User: What surface does the binder cover on this target, an HTH marR-type domain-containing protein from Streptosporangiales?

Target sequence: MSVDDERDRLIDRIGQIQRELGRFFAESRQQSSPLLDSNLTMRQLKVVLLLSVRGSASGQDLAQHLGVGLGTVTGIVDRLIGHGLVTRREDPSDRRVRRVELTPEGRTLVERISESGIDDFRLLLQRLDTRLLRDLYDVMDRVQAVAAELYEDPPESKVG

Starting binder sequence: MSKKELIKKMIKFYNLLSELIKEMEKEIEENKDDDDDDKEVRLLLYLILMRLQMKQLISKMKKQ

Expert: It covers a largely hydrophobic surface formed by several helices, with charged residues at the margins. The second of the minibinder's two helices runs past target M42, L49, F121 and F25, while the first lies against target L136 through V143. All structures and changes in binding here are computed, and none is confirmed by measurement.

User: What do L45A and Y46W do in the second helix?

Expert: The variant comes out far behind the start in the prediction, with no reliable placement on the target. Binder L45 originally touches target M42, L45, L49 and I113, while binder Y46 sits among target Q18, S114, G117, I118 and F121. Alanine may leave a cavity, and tryptophan may crowd its site.

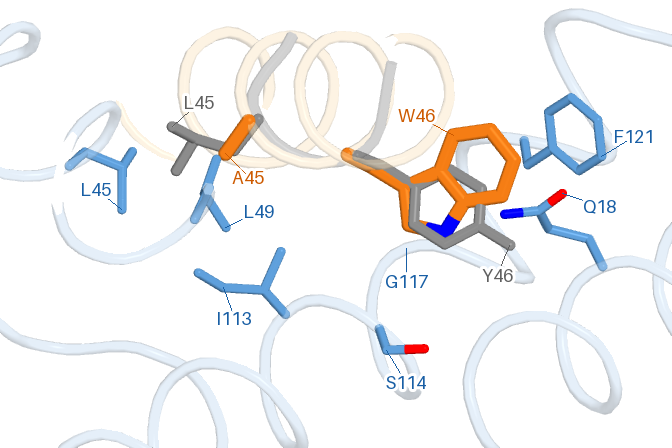
Y46W and L45A near target Q18, I113 and F121, with old side chains gray, new ones orange and target residues blue. Throughout, dashed lines are the polar contacts of just the one model drawn; the text follows the consensus of the predictions, so the two can differ.

User: And Q56I with K60F?

Expert: This is a much poorer predicted binder, and its position is uncertain. In the start, binder Q56 rests against target F25 and V53, and binder K60 against target Y151. Hydrophobic replacements might seem to suit such neighbors, but those contacts do not explain the result.

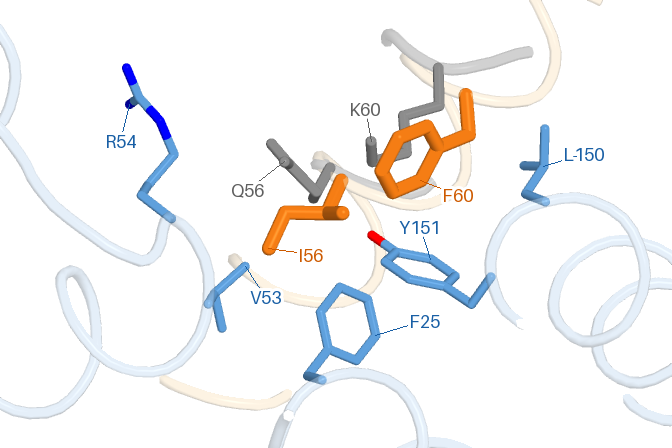
Q56I and K60F, overlaid on the earlier pose, near target F25, V53 and Y151.

User: What about L47M and Q64E?

Expert: They are predicted to be deleterious. Binder residue 47 trades target F121 for L124, while residue 64 stays against target L150. Flexible methionine may fit less snugly than leucine, though the added charge could also matter.

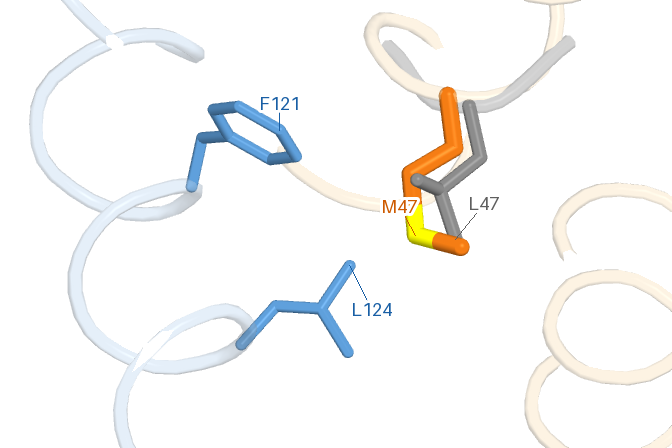
L47M with target F121 and L124.

User: How do L6Y and L43F fare?

Expert: The variant is inferior by the score. Binder Y6 adds target D138 and V139 to the leucine's contact with R142, and binder F43 stays against target D120 and F121. Binder K9 gains a salt bridge to target D135, but binder R42 loses its own to target D120. Extra contacts need not mean a better fit.

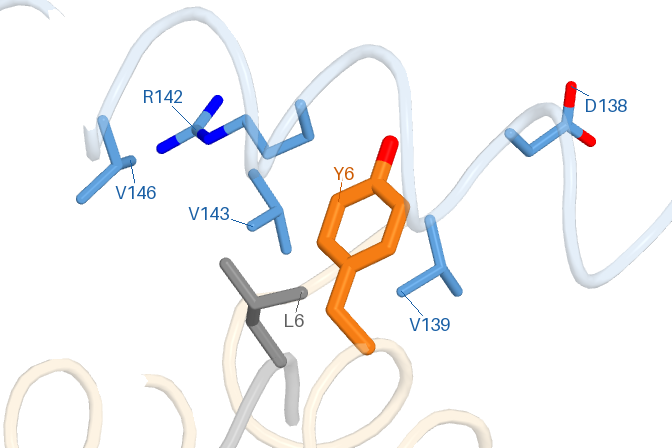
L6Y with target D138, V139 and R142.

User: What happens with L49V and L52W?

Expert: They are predicted to destabilize the complex greatly, leaving no dependable pose. Both binder leucines originally meet target L49, and binder L52 also reaches target L50 and V53. Valine is shorter and less suited to helices, while tryptophan may be too bulky here.

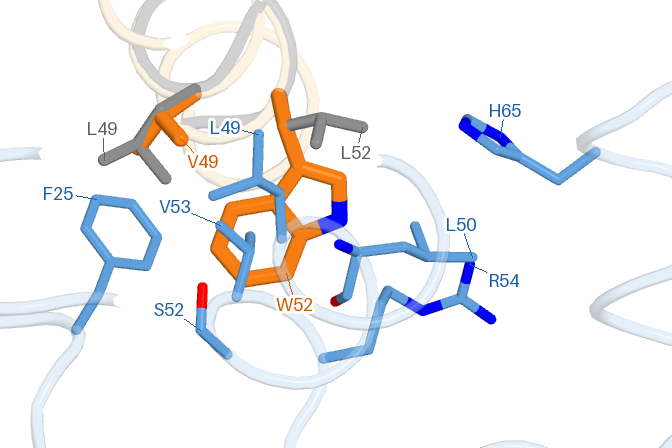
L49V and L52W, overlaid on the earlier pose, near target L49, L50 and V53.

User: What about F13Y, D37N and Y46F?

Expert: This variant comes out ahead in the prediction and becomes the best design so far, carrying all three forward. Binder Y13 still touches target L136, and binder residue 37 has no lasting contact before or after. Binder F46 keeps the tyrosine's neighbors, including target I118 and F121. Removing a hydroxyl may suit that partly hydrophobic pocket, but no replacement is tested alone.

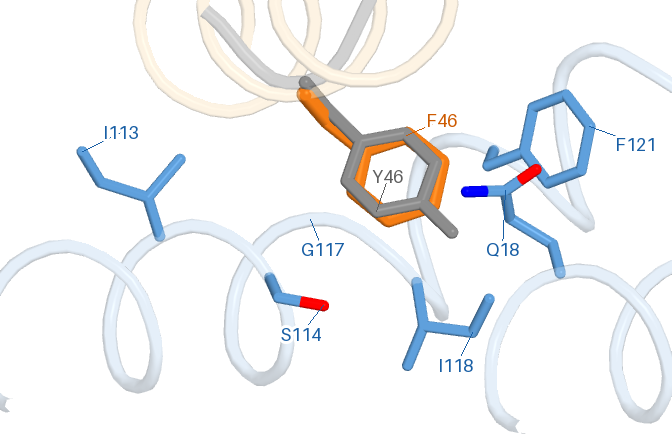
Y46F among target Q18, S114, G117, I118 and F121.

User: From there, what do I48Y, Q53P and K60M do?

Expert: The result is far inferior by the score, with no trustworthy binding position. Beforehand, binder I48 touches target K46 and L49, binder Q53 hydrogen-bonds to target Q18, and binder K60 meets target L150 and Y151. Proline is a plausible cause, since it disrupts helices and cannot make that bond.

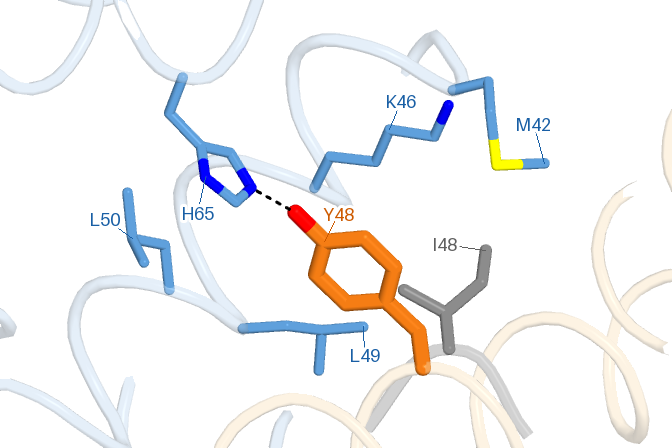
I48Y near target K46 and L49.

User: And K9R, S18A and F46W?

Expert: They make a poorer predicted binder. Binder R9 adds salt bridges to target D135 and D138, and binder residue 18 still has no consistent contact. Binder W46 hydrogen-bonds to the backbone of target S114 but loses target I118. The pocket may prefer the smaller ring despite the new polar bonds.

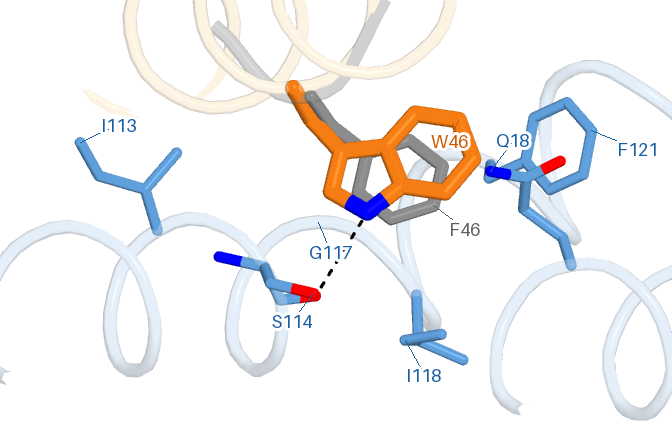
F46W near target S114, I118 and F121.

User: What about L16F with Q53F?

Expert: The pair falls far behind in the prediction, and the binder shifts. Binder F16 reaches target L128, where leucine had no regular partner. Binder F53 touches target L21, F24, F25, A147 and Y151, but the hydrogen bond to target Q18 is gone. Binder Q56 and L57 also lose target F25, suggesting that the ring displaces them.

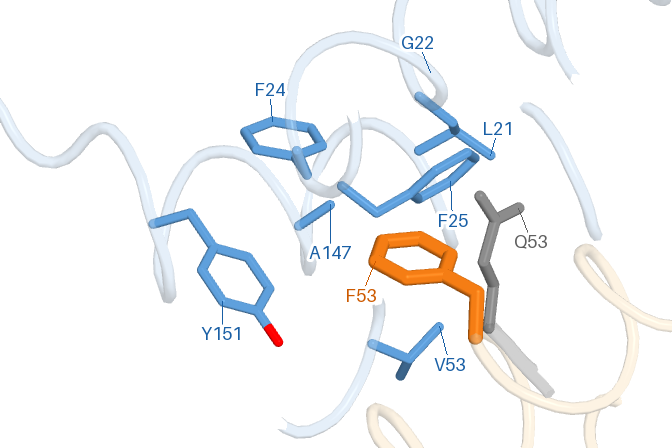
Q53F among target L21, F24, F25 and Y151.

User: Suppose Q53F comes with K9E?

Expert: That is predicted to be strongly deleterious. Binder F53 makes the same exchange of contacts, while binder L47, M50 and Q56 lose target L124, F121 and F25, respectively. Binder E9 still touches target V139, though its negative charge may sit poorly near target D135.

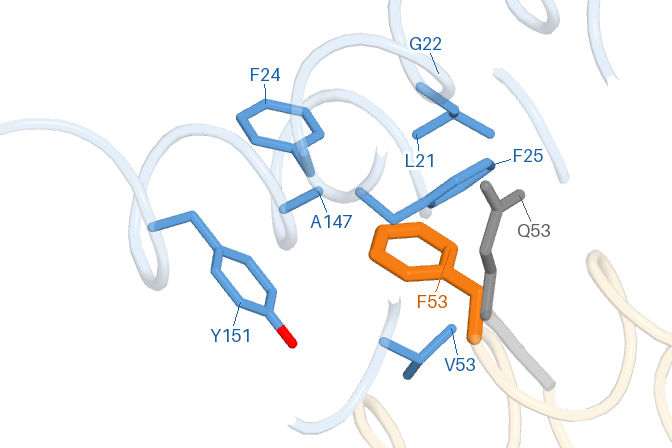
Q53F with target L21, F25 and A147.

User: And K9E with L6N?

Expert: The variant is a far poorer predicted binder. Binder residue 6 leaves target V139 and R142 for V146, and binder residue 9 leaves target V139 for a salt bridge with R142. Binder M10 loses target V143. The new charge pair apparently cannot replace the first helix's hydrophobic packing.

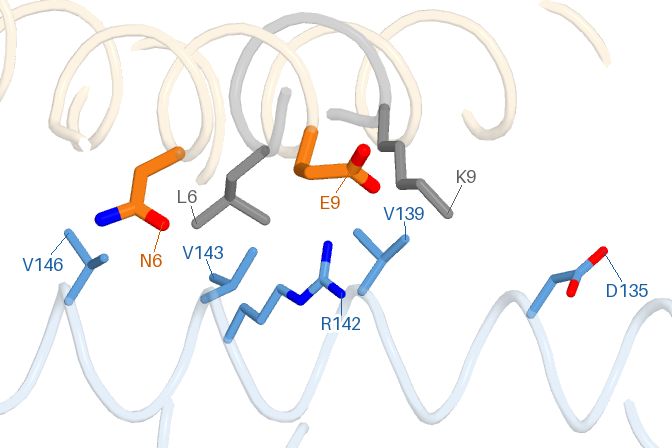
L6N and K9E near target V139, R142 and V146.

User: How does L6N do with L16F?

Expert: It is much inferior by the score, and the binder has no settled placement. Binder L16 has no steady contact to lose, whereas binder L6 covers target V139 and R142. Small, polar asparagine probably replaces that packing poorly.

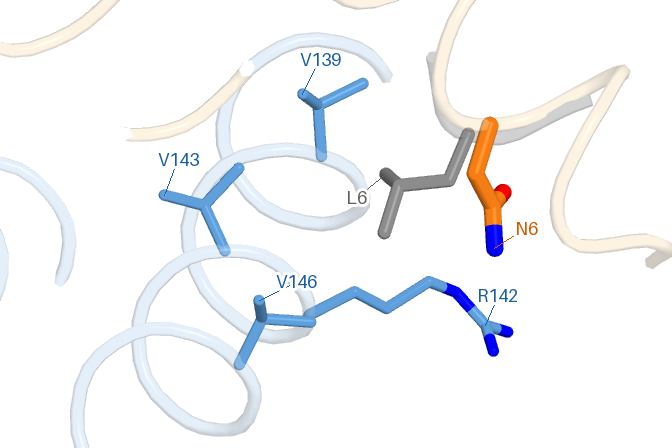
L6N, overlaid on the earlier pose, near target V139 and R142.

User: What about L6N, L20M and Q53F together?

Expert: They are predicted to destabilize the complex severely, and the pose is unreliable. Binder L20 only grazes target L124 beforehand. Losing the leucine against target V139 and the glutamine's bond to target Q18 seems more consequential, although the effects cannot be separated.

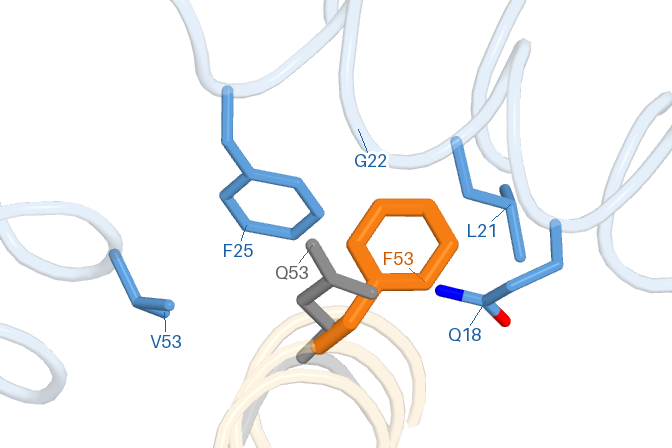
Q53F, overlaid on the earlier pose, near target Q18 and F25.

User: And Q53F with K55E?

Expert: This comes out behind in the prediction. K55E removes a positive charge near target R54, but the glutamate hardly reaches that arginine. Binder F53 meets target L21, F24 and F25, again forfeiting the bond to target Q18 while binder Q56 and L57 lose target F25. Any relief from repulsion seems insufficient.

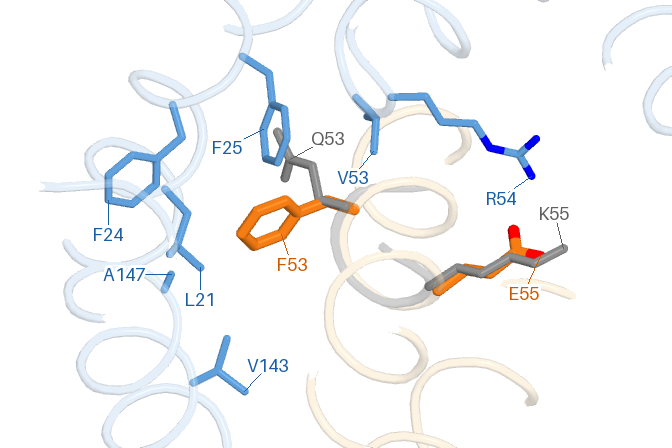
Q53F and K55E near target F24, F25 and R54.

User: What do K39S and M54F do?

Expert: They give a better predicted binder, and both stay in the best design so far. Binder S39 hydrogen-bonds to target D120, which lysine simply rested against. Binder F54 settles onto target M140, where methionine only brushed M140 and V143. Binder K12 gains a salt bridge and binder Y13 a hydrogen bond, both to target D135. Fuller hydrophobic packing and the polar bonds could each contribute.

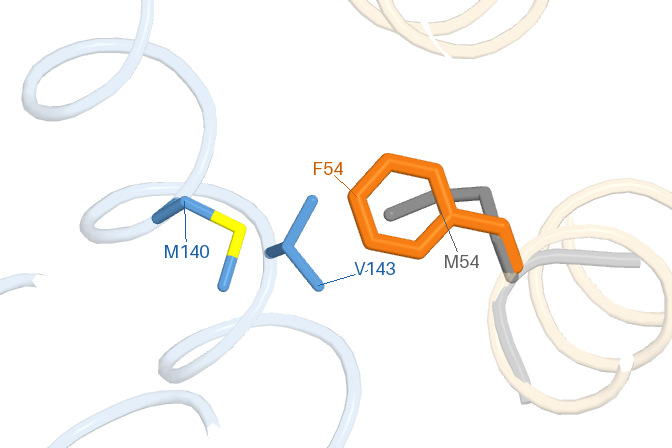
M54F beside target M140 and V143.

User: From that design, what about K12H and L52F?

Expert: They are predicted to be highly deleterious. Histidine, shorter and mostly uncharged, loses binder K12's salt bridge to target D135. Binder F52 keeps target L49 and L50 but loses V53, and binder Y13 and R42 lose hydrogen bonds to the target backbone. As with tryptophan, a ring at 52 may fit poorly.

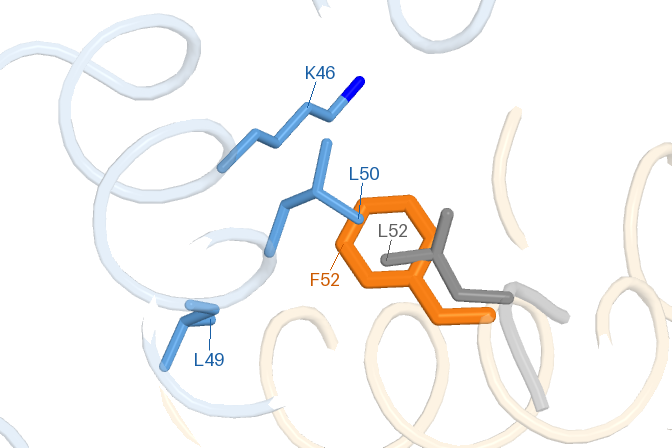
L52F near target L49 and L50, with the old binder overlaid on the new pose.

User: And L6Q with M61F?

Expert: The variant drops far behind in the prediction, and its pose moves. Binder F61 keeps target V146 and adds L150, but binder residue 6 leaves target R142 and scarcely reaches V146. Binder K9 loses target D135 and V139. A polar residue at 6 may again unsettle the first helix.

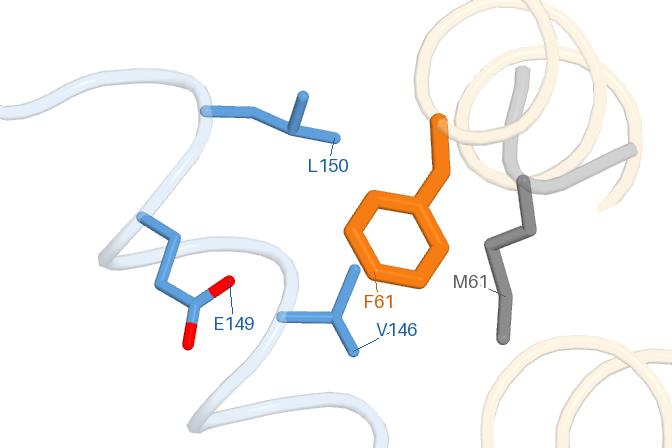
M61F near target V146 and L150.

User: What happens with F46N, M50Y and K60Y?

Expert: The combination is greatly inferior by the score. Binder N46 hydrogen-bonds to the backbone of target I113 but gives up all the ring's contacts. Binder Y50 keeps target Q18 and F121 but loses M140, and binder Y60 swaps target Y151 for V146. Both salt bridges to target D135 disappear. Emptying the pocket around binder residue 46 is probably part of the cost.

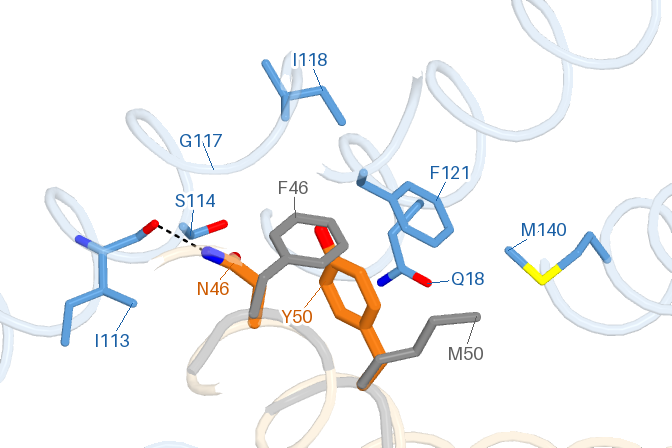
F46N and M50Y near target Q18, I113, F121 and M140.

User: What about L49Q and K60E?

Expert: They are predicted to be about neutral, so neither is kept. Binder Q49 retains target L49 and trades contact with target V110 for a hydrogen bond to target S114. Binder E60 keeps target L150 but loses Y151. The new bond may offset lost packing.

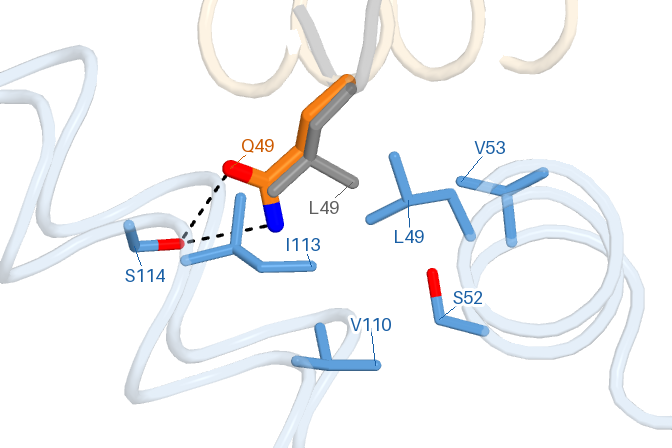
L49Q near target L49, V110 and S114.

User: Which design is best overall?

Expert: The one carrying F13Y, D37N, K39S, Y46F and M54F, which comes out far ahead of the start in the prediction and has a confidently modelled interface.

Final sequence: MSKKELIKKMIKYYNLLSELIKEMEKEIEENKDDDDNDSEVRLLLFLILMRLQFKQLISKMKKQ

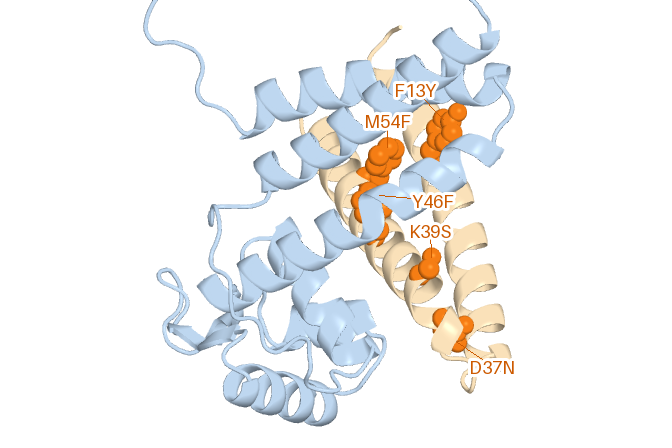
The whole final complex, with the target pale blue, the binder pale orange and side chains that differ from the start as orange spheres.

User: What does this target want from a binder?

Expert: The predictions favor a closely fitted hydrophobic second helix, though grouped replacements make each position's role an inference. Binder F46 fills the pocket by target I118 and F121, supported by binder L43, L47 and M50. Binder L45, I48 and L52 cover the patch around target M42 and L49, and binder F54 meets target M140. On the first helix, binder L6, M10 and Y13 cover the stretch from target L132 to V143.

The favored polar anchors are binder Q53 at target Q18, binder S39 and R42 at target D120, and binder K9, K12 and Y13 at target D135. Binder positions 49 and 60 appear to tolerate glutamine and glutamate together.

In the binder, the predictions argue against asparagine or glutamine at 6, glutamate at 9, alanine at 45, tryptophan or asparagine at 46, aromatic rings at 52, and phenylalanine or proline at 53. They favor added bulk or hydrogen bonds where the surrounding packing survives.